Student: The target is an Imm1 family immunity protein from Allokutzneria.

Target sequence: MTIAHVWYDVKQPGADVRDAAGLEALLRHYATSGEPIVLSVFRECDVEGDQIPEIEMLVGVGRDPRLALIQCGDDGGLWFTLSADTDREGEVFYDYMHNAHYYPSNAEVLLEEVLAAVHEFAVTGKRPDSVAWQAVMR

Starting binder sequence: MSDLEQIFLLAFILRFAIEQGDPDDFIEYLFESLIEYVEELDDDERREMERIVKELYEEWLRRRRR

Modelled complex:
């Protein structure tokens, strides 16, 4: 039984994840890789039966093994996670599907906070409340 | 996951990229990748997915005009 699909490369099959422990293990695997990558996460129940998901959940891992970030799109707009150190300046690079994505450095939060937030998303299907967010101007 | 399911998930990624106004070269890369998958489908499935790809392309062009 699959609960989520995780995509890291449009040229490769995505990973099918069976439970929350599997999702955590997959994210930790990429977090320790040293390769800053964005993973697209879809819940099975949001896409089964030709449903169109309403929320995009992008998880950035692998730049610093203790840190991660989330980019979430929902009906309120586009959001990045926000560090308690909101004054941290600069940008960080992540590779999303072989394309450069740059995020403000203050979007990176603790990996453990991102893991908890992704677990919350897997349960609720909504943008998690367990992390702070900044609205993104596009 | 089936080939068709993979194509639907890639189409979702592409739709989000278009709606969020991601860079044109990224959206073009996603279109090219999606088309490669669609071209490998059997005739009936390919026709249906080509229609979906065309609809996404037309939406992208509309948003570029602003």
């Amino acid at each position: 039984m699959t609960i989520a699909h995780v995509w890291y490369d449009v040229k490769q099959p995505g990973a099918d994840v069976r439970d929350a422990a599997g999702l955590e293990a997959l994210l930790r695997h990429y977090a320790t890789s040293g390769e800053p990558i964005v993973l697209s996460v879809f819940r099975e129940c949001d896409v089964e039966g030709d449903q169109i998901p309403e929320i995009e959940m992008l998880v950035g891992v692998g730049r610093d093994p203790r840190l991660a970030l989330i980019q979430c799109g929902d009906d309120g707009g586009l959001w990045f996670t926000l560090s308690a150190d909101t004054d941290r300046e600069g940008e960080v690079f992540y590779d999303y599907m072989h394309n450069a994505h740059y995020y403000p450095s203050n979007a990176e939060v603790l990996l453990e906070e991102v893991l908890a937030a992704v677990h919350e998303f897997a349960v609720t299907g909504k943008r998690p409340d367990s992390v702070a967010w900044q609205a993104v101007m596009r | 996951m089936s080939d068709l399911e993979q194509i639907f998930l890639l189409a979702f990624i592409l739709r989000f990229a278009i709606e969020q106004g991601d860079p044109d070269d990224f959206i073009e890369y996603l279109f090219e990748s999606l088309i490669e998958y669609v071209e490998e489908l059997d005739d009936d499935e390919r026709r249906e997915m080509e229609r979906i790809v065309k609809e996404l392309y037309e939406e992208w062009l509309r948003r570029r005009r602003r």

None of these binders has been made or tested, so all structures and outcomes are predictions.

What outcome is predicted for complex formation with the binder edit F16Y?

Tutor: It is predicted to be disfavoured. F16, in the binder's first helix, rests against target P53, E54, I55 and E56. Tyrosine adds only a hydroxyl, which may be awkward to accommodate there, but the variant has no reliable modelled placement to show why it suffers. The starting design remains the reference, the best so far.

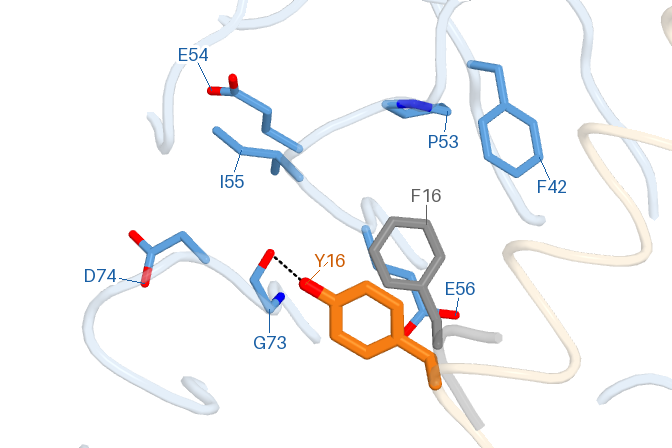
F16Y near target P53, E54, I55 and E56, with the old side chain in gray, the new one in orange and target residues in blue. Here and below, any dashes link polar atoms that lie close in one sampled model; only those that persist from model to model count as bonds in the text.

Student: Does binding go down after F16N?

Tutor: No, it is predicted to stay about level. Asparagine gives up the ring's contacts with target P53, E54 and I55, but still lies against E56 and now hydrogen-bonds to it. That bond may offset the lost packing, so an aromatic ring does not seem essential here. The reference is unchanged.

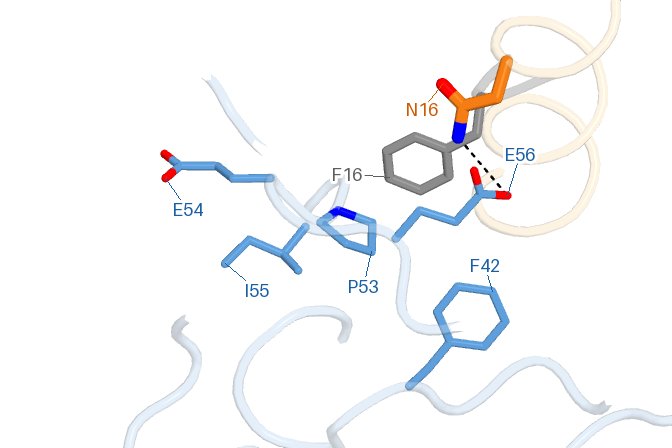
F16N with target P53, I55 and E56.

Student: In what direction, if any, does D22E move binding?

Tutor: Upward, in the prediction. D22 sits in the loop between the binder's first two helices and has no lasting contact with the target. Glutamate keeps the charge but is one carbon longer, which apparently lets it reach target N99 and H101 and hydrogen-bond to both. In the second helix, binder Y29 gains contact with target H98, and binder L30 with target V10, although binder Q20 loses its bond to target E56. This variant becomes the reference.

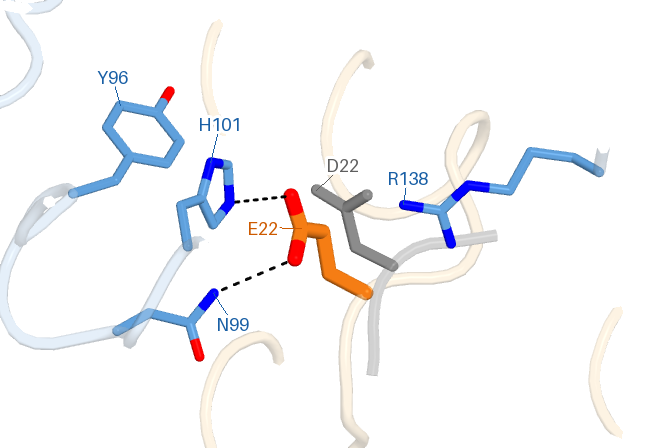
D22E with target Y96, N99 and H101.

Student: Do I13V and F16Y together compromise binding relative to that reference?

Tutor: Yes, predicted binding falls sharply. In the first helix, the smaller V13 keeps isoleucine's contacts with target W7 and F42 and adds M97. Y16 stays against target E56 but trades packing on P53 and I55 for a hydrogen bond to the P53 backbone. Those changes hardly explain so large a fall, and the blame cannot be divided between the edits. Neither is kept.

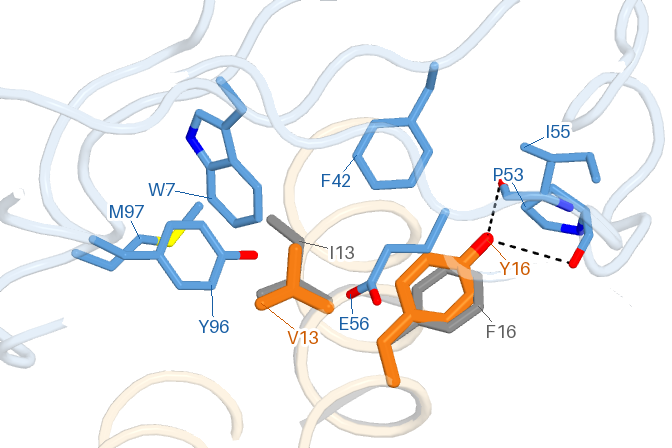
I13V and F16Y with target W7, F42, P53, E56 and M97.

Student: Is complex formation favoured or disfavoured by E22N with F26Y?

Tutor: Strongly disfavoured, by the prediction. In the reference, binder E22 bonds to target N99 and H101, while F26, in the second helix, lies against target Y96, M97 and N99. One edit shortens and neutralizes the loop side chain, and the other adds a hydroxyl beside the same patch. Either could be disruptive, but the modelled complex is too uncertain to say. Both are dropped.

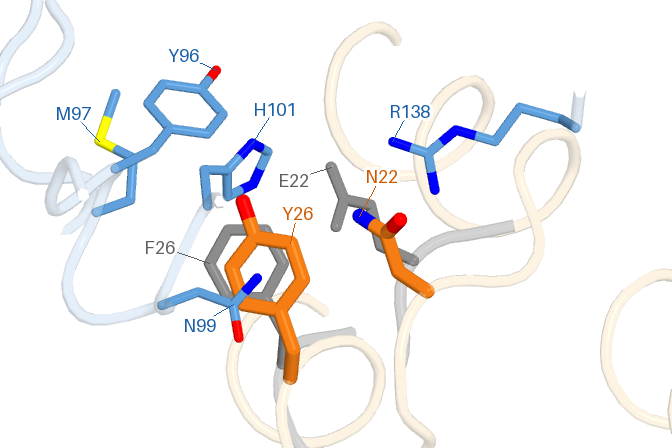
E22N and F26Y with target Y96, M97, N99 and H101.

Student: What happens to binding in the F26L variant?

Tutor: It is expected to go down. Leucine still meets target Y96 and N99 but loses M97, and binder E22 loses its bond to N99. A new hydrogen bond from binder Y29 to target D9 does not appear to compensate. The broad phenylalanine ring probably covers this patch better and may help position the loop, so F26 stays.

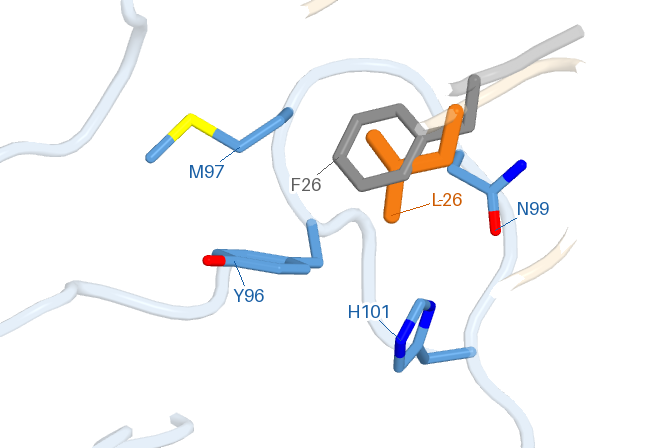
F26L with target Y96, M97 and N99.

Student: What is the predicted outcome of F16Y combined with E36M?

Tutor: Complex formation is predicted to be heavily disfavoured. Y16 leaves target P53 and I55, lying against E56 and G73 and bonding to the G73 backbone. In the second helix, E36 forms a salt bridge with target K11, whereas uncharged methionine only grazes that lysine. Binder S33 also loses its hydrogen bond to K11. Losing those polar links plausibly adds to the cost of the tyrosine, though this pair does not isolate E36M. The reference stands.

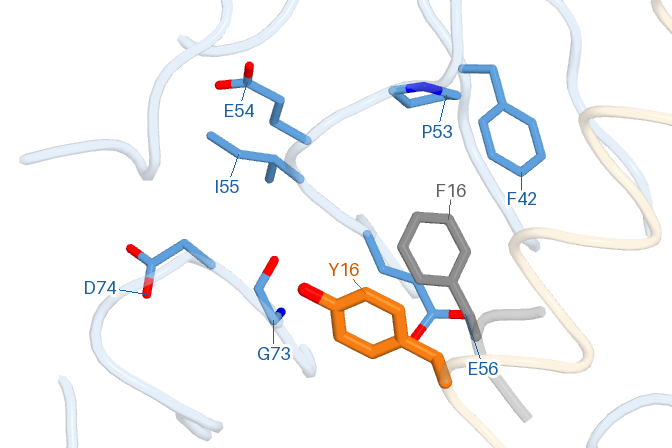
The F16Y edit of this pair, with target P53, I55, E56 and G73.

Student: After Q6L, does binding drop?

Tutor: No, it is computed to hold roughly level. Q6, early in the first helix, lies against target W7, and leucine keeps that contact and adds H5. A nonpolar side chain is reasonable beside those rings, but other contacts slip, including binder F12 with target V47 and binder F16 with target P53. Gains and losses may cancel, and Q6 is retained.

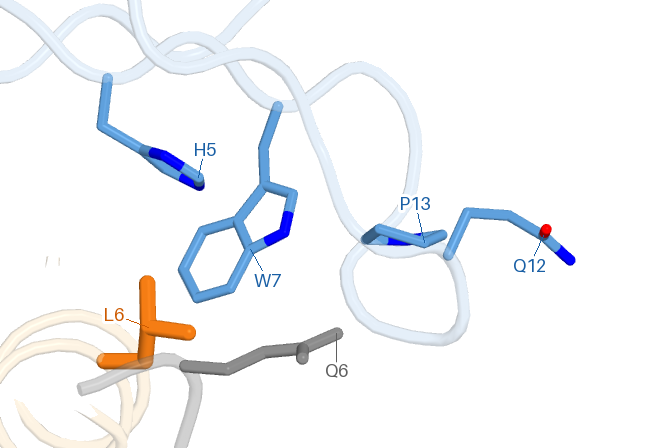
Q6L with target H5, W7 and P13.

Student: Which way, if at all, does E22I shift binding?

Tutor: Steeply downward, according to the prediction. Isoleucine's side chain cannot make glutamate's hydrogen bonds to target N99 and H101, and its branching near the backbone might also strain the binder's loop. Both are inferences, since the variant finds no trustworthy position on the target. E22 stays.

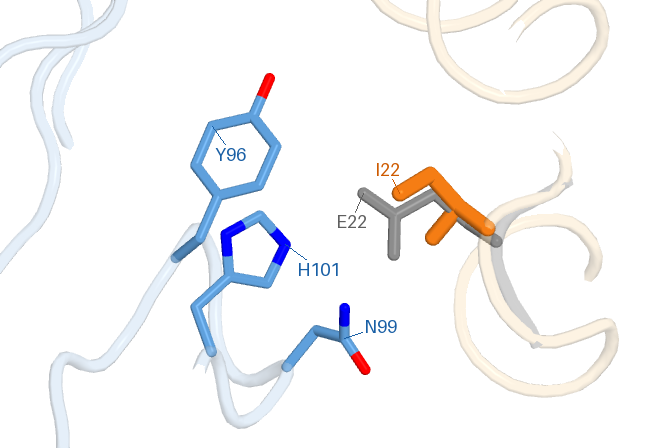
E22I, with the variant superimposed on the earlier design's pose, beside target Y96, N99 and H101.

Student: Does F16Y alone compromise binding now that the reference carries E22?

Tutor: Yes, it is predicted to weaken binding here too. Tyrosine keeps target E56 but exchanges P53 and I55 for G73, while binder F12 loses target V47 and picks up E56. The hydroxyl seems to draw the ring away from its nonpolar partners. Since asparagine is tolerated, the trouble is probably a polar group on a long, rigid side chain, more than polarity itself. F16 stays.

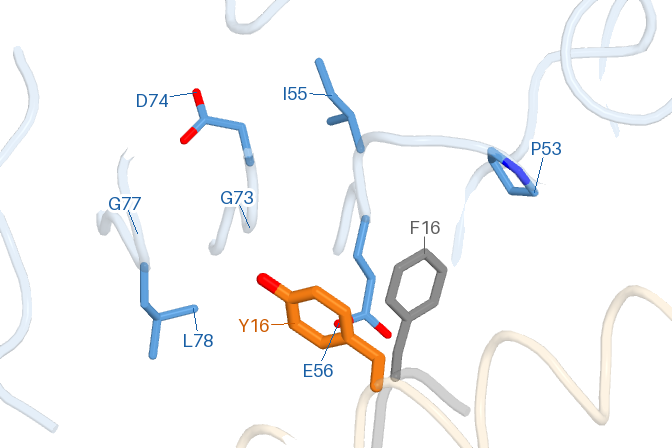
F16Y with target P53, I55, E56 and G73.

Student: Does L30V favour or disfavour complex formation?

Tutor: It is predicted to disfavour it. L30, in the second helix, rests on target V10, which the shorter valine scarcely reaches. The first helix also loses contacts, including binder I13 with target W7. Leucine's length probably helps seat the binder, and valine is generally less comfortable in a helix. The edit is discarded.

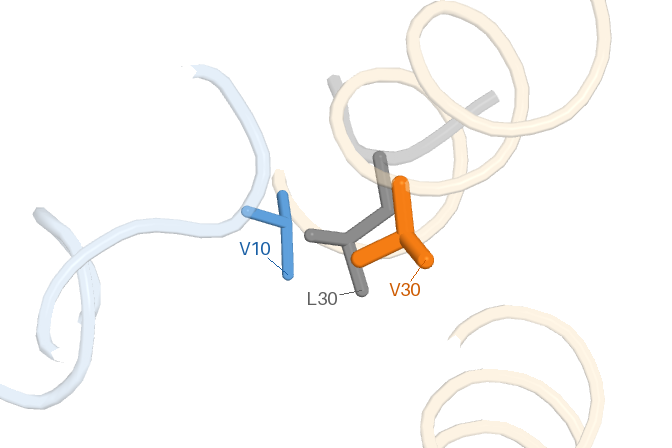
L30V with target V10.

Student: What happens to binding with both F16H and E22M?

Tutor: It is expected to fall a long way. Histidine puts a smaller, polar ring where F16 meets target P53, I55 and E56, and methionine removes the carboxylate that bonds to target N99 and H101. No dependable arrangement of the complex emerges, so neither edit can be singled out. The reference keeps F16 and E22.

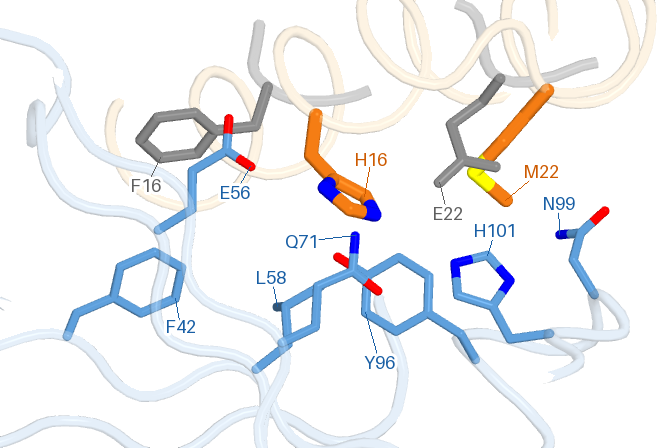
F16H and E22M with target F42, E56, N99 and H101.

Student: What is predicted for complex formation with L9K plus L30M?

Tutor: It is predicted to be disfavoured. Binder L9, in the first helix, nestles among target H5, W7, F42 and V47. Lysine keeps H5 and W7, even hydrogen-bonding to H5, but loses F42 and V47. M30 meets target V10 just as leucine does. Elsewhere, binder M1 loses its hold on target H5 and D16. A charge in the largely nonpolar site around position 9 is a plausible cause, though the edits are not separated. Neither carries forward.

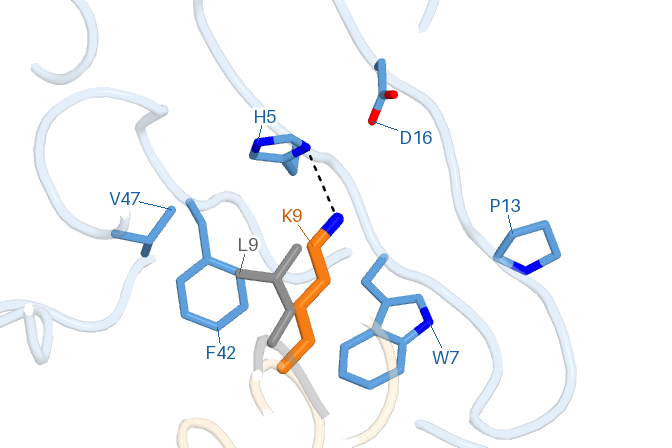
The L9K edit of this pair, with target H5, W7, F42 and V47.

Student: Does binding go down after F12V and I13W?

Tutor: Yes, and the predicted loss is large. In the first helix, F12 spans target F42, V47, I52 and P53, while I13 meets W7 and F42. Shrinking one could leave a gap, and enlarging the other could crowd the target's aromatic rings. The variant's placement is too doubtful to confirm either idea, and both edits are set aside.

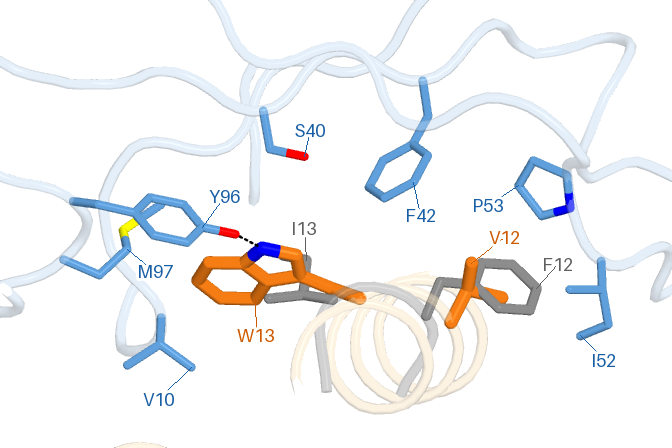
F12V and I13W with target F42, I52, P53 and M97.

Student: In what direction, if any, does F16K move binding?

Tutor: The prediction points downward. Lysine might seem a natural partner for target E56, but it forms no persistent contact with the target, and the ring's packing against P53, I55 and E56 is gone. Unlike asparagine, it apparently offers nothing in exchange. A nearby opposite charge does not guarantee a salt bridge, and F16 stays.

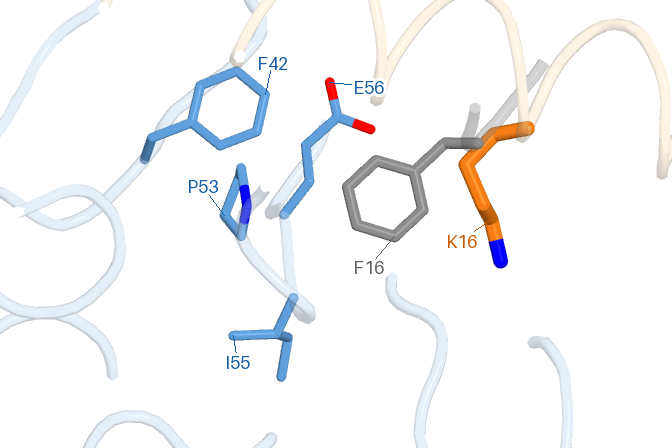
F16K with target P53, I55 and E56.

Student: Does E22A compromise binding against the reference?

Tutor: Yes, predicted binding is weaker. Alanine cannot reach target N99 or H101, so those hydrogen bonds vanish, and binder L30 loses target V10. Binder Q20 regains its bond to target E56, seemingly without making up the difference. Like the original aspartate, alanine leaves the patch unengaged, which suggests that glutamate's reach and bonding both matter. E22 is retained.

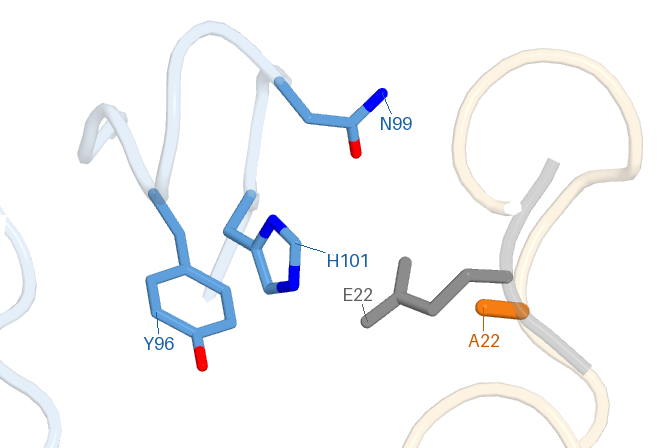
E22A with target Y96, N99 and H101.

Student: Is complex formation favoured or disfavoured by F12K with Q20E?

Tutor: Neither; it is predicted to be about unaffected. K12 still lies along target F42 and P53, and replaces packing on V47 and I52 with hydrogen bonds to the backbone of V47 and G49. At the end of the first helix, E20 gives up glutamine's contact with target L78 and makes a backbone hydrogen bond with target R138, but brings its negative charge close to target E56. New bonds may balance the lost packing and repulsion, though each edit's share is unknown. The reference is unchanged.

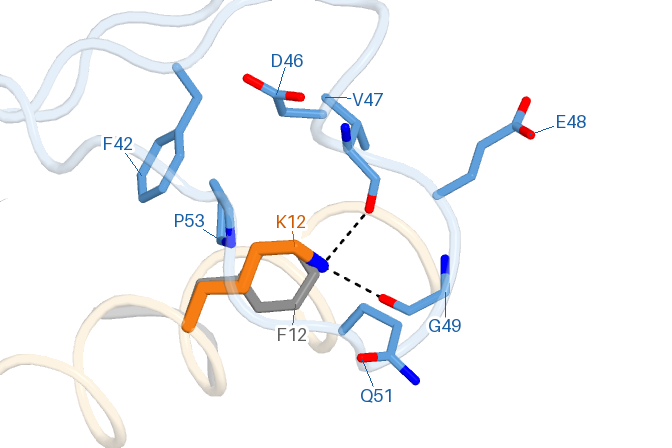
The F12K edit of this pair, with target F42, V47, G49 and P53.

Student: What happens to binding in the F8L variant?

Tutor: It is expected to go up. F8, in the first helix, has no regular partner on the target, and leucine only brushes target D50, so the contacts do not explain the gain. Leucine may simply suit the helix better at the rim of the interface. This variant becomes the reference.

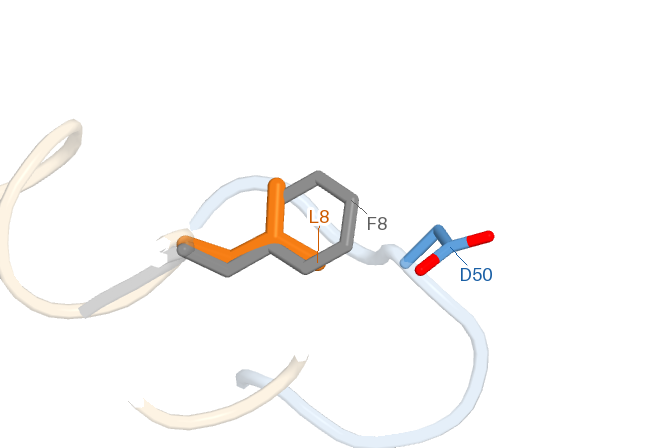
F8L with target D50.

Student: What outcome is predicted for L9I together with L10A?

Tutor: Complex formation is predicted to be favoured. I9 keeps leucine's partners, target H5, W7, F42 and V47. Next to it, A10 gives up the packing of L10 against target W7 and V10, only skimming V10. Along the same helix, binder Q6 gains target P13, binder F12 gains target Q51 and binder R15 gains target I52, while binder F16 loses target I55. Less bulk and a different branching may let the helix settle better, but neither edit can be credited alone. Both are kept.

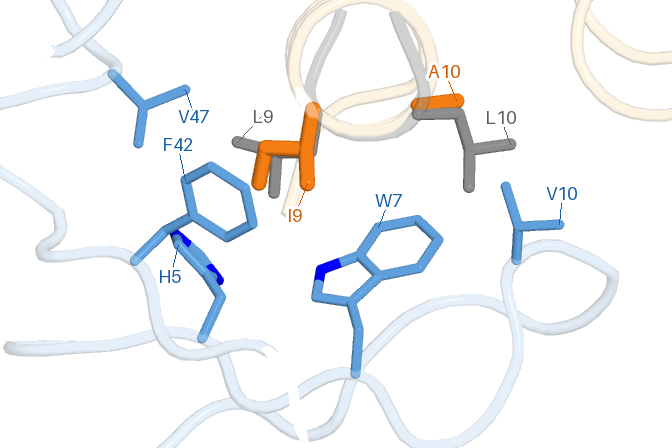
L9I and L10A with target H5, W7, V10, F42 and V47.

Student: Which design comes out best overall?

Tutor: This last one, carrying F8L, L9I, L10A and D22E. It is predicted to bind far better than the starting design, and its interface is modelled with confidence.

Final binder sequence: MSDLEQILIAAFILRFAIEQGEPDDFIEYLFESLIEYVEELDDDERREMERIVKELYEEWLRRRRR

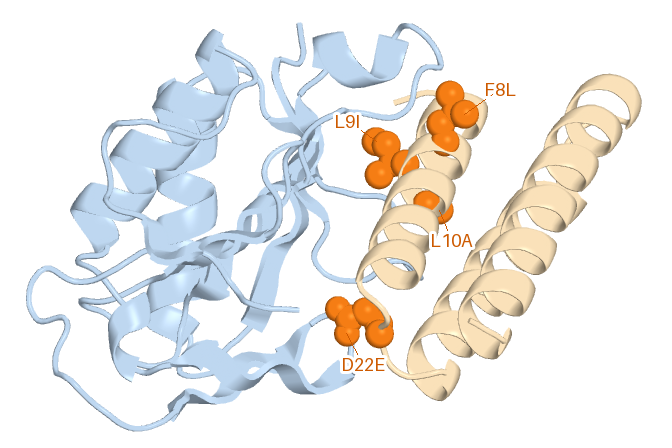
The whole final complex, with the target in pale blue, the binder in pale orange and the side chains that differ from the start as orange spheres.

Student: So what does this target want from a binder?

Tutor: The predictions favour a largely nonpolar first helix over target W7, F42 and P53, carried by binder positions 9, 12, 13 and 16. Position 9 suits a branched nonpolar side chain. The best design keeps phenylalanine at 12 and isoleucine at 13, though lysine at 12 is tolerated alongside Q20E. Position 16 accepts phenylalanine, or an asparagine that bonds to target E56. Leucine is preferred to phenylalanine at 8, and alanine works at 10 when paired with I9.

In the binder's loop, they favour glutamate at 22, long and polar enough to bond to target N99 and H101. On the second helix, they favour phenylalanine at 26 against target Y96, M97 and N99, and leucine at 30 against target V10. The best design also keeps the salt bridge from binder E36 to target K11.

They argue against tyrosine or lysine at 16, short or nonpolar side chains at 22, and smaller ones at 26 or 30. On evidence from paired edits only, they also discourage a charge at 9, removing the charge at 36, and shrinking 12 while enlarging 13.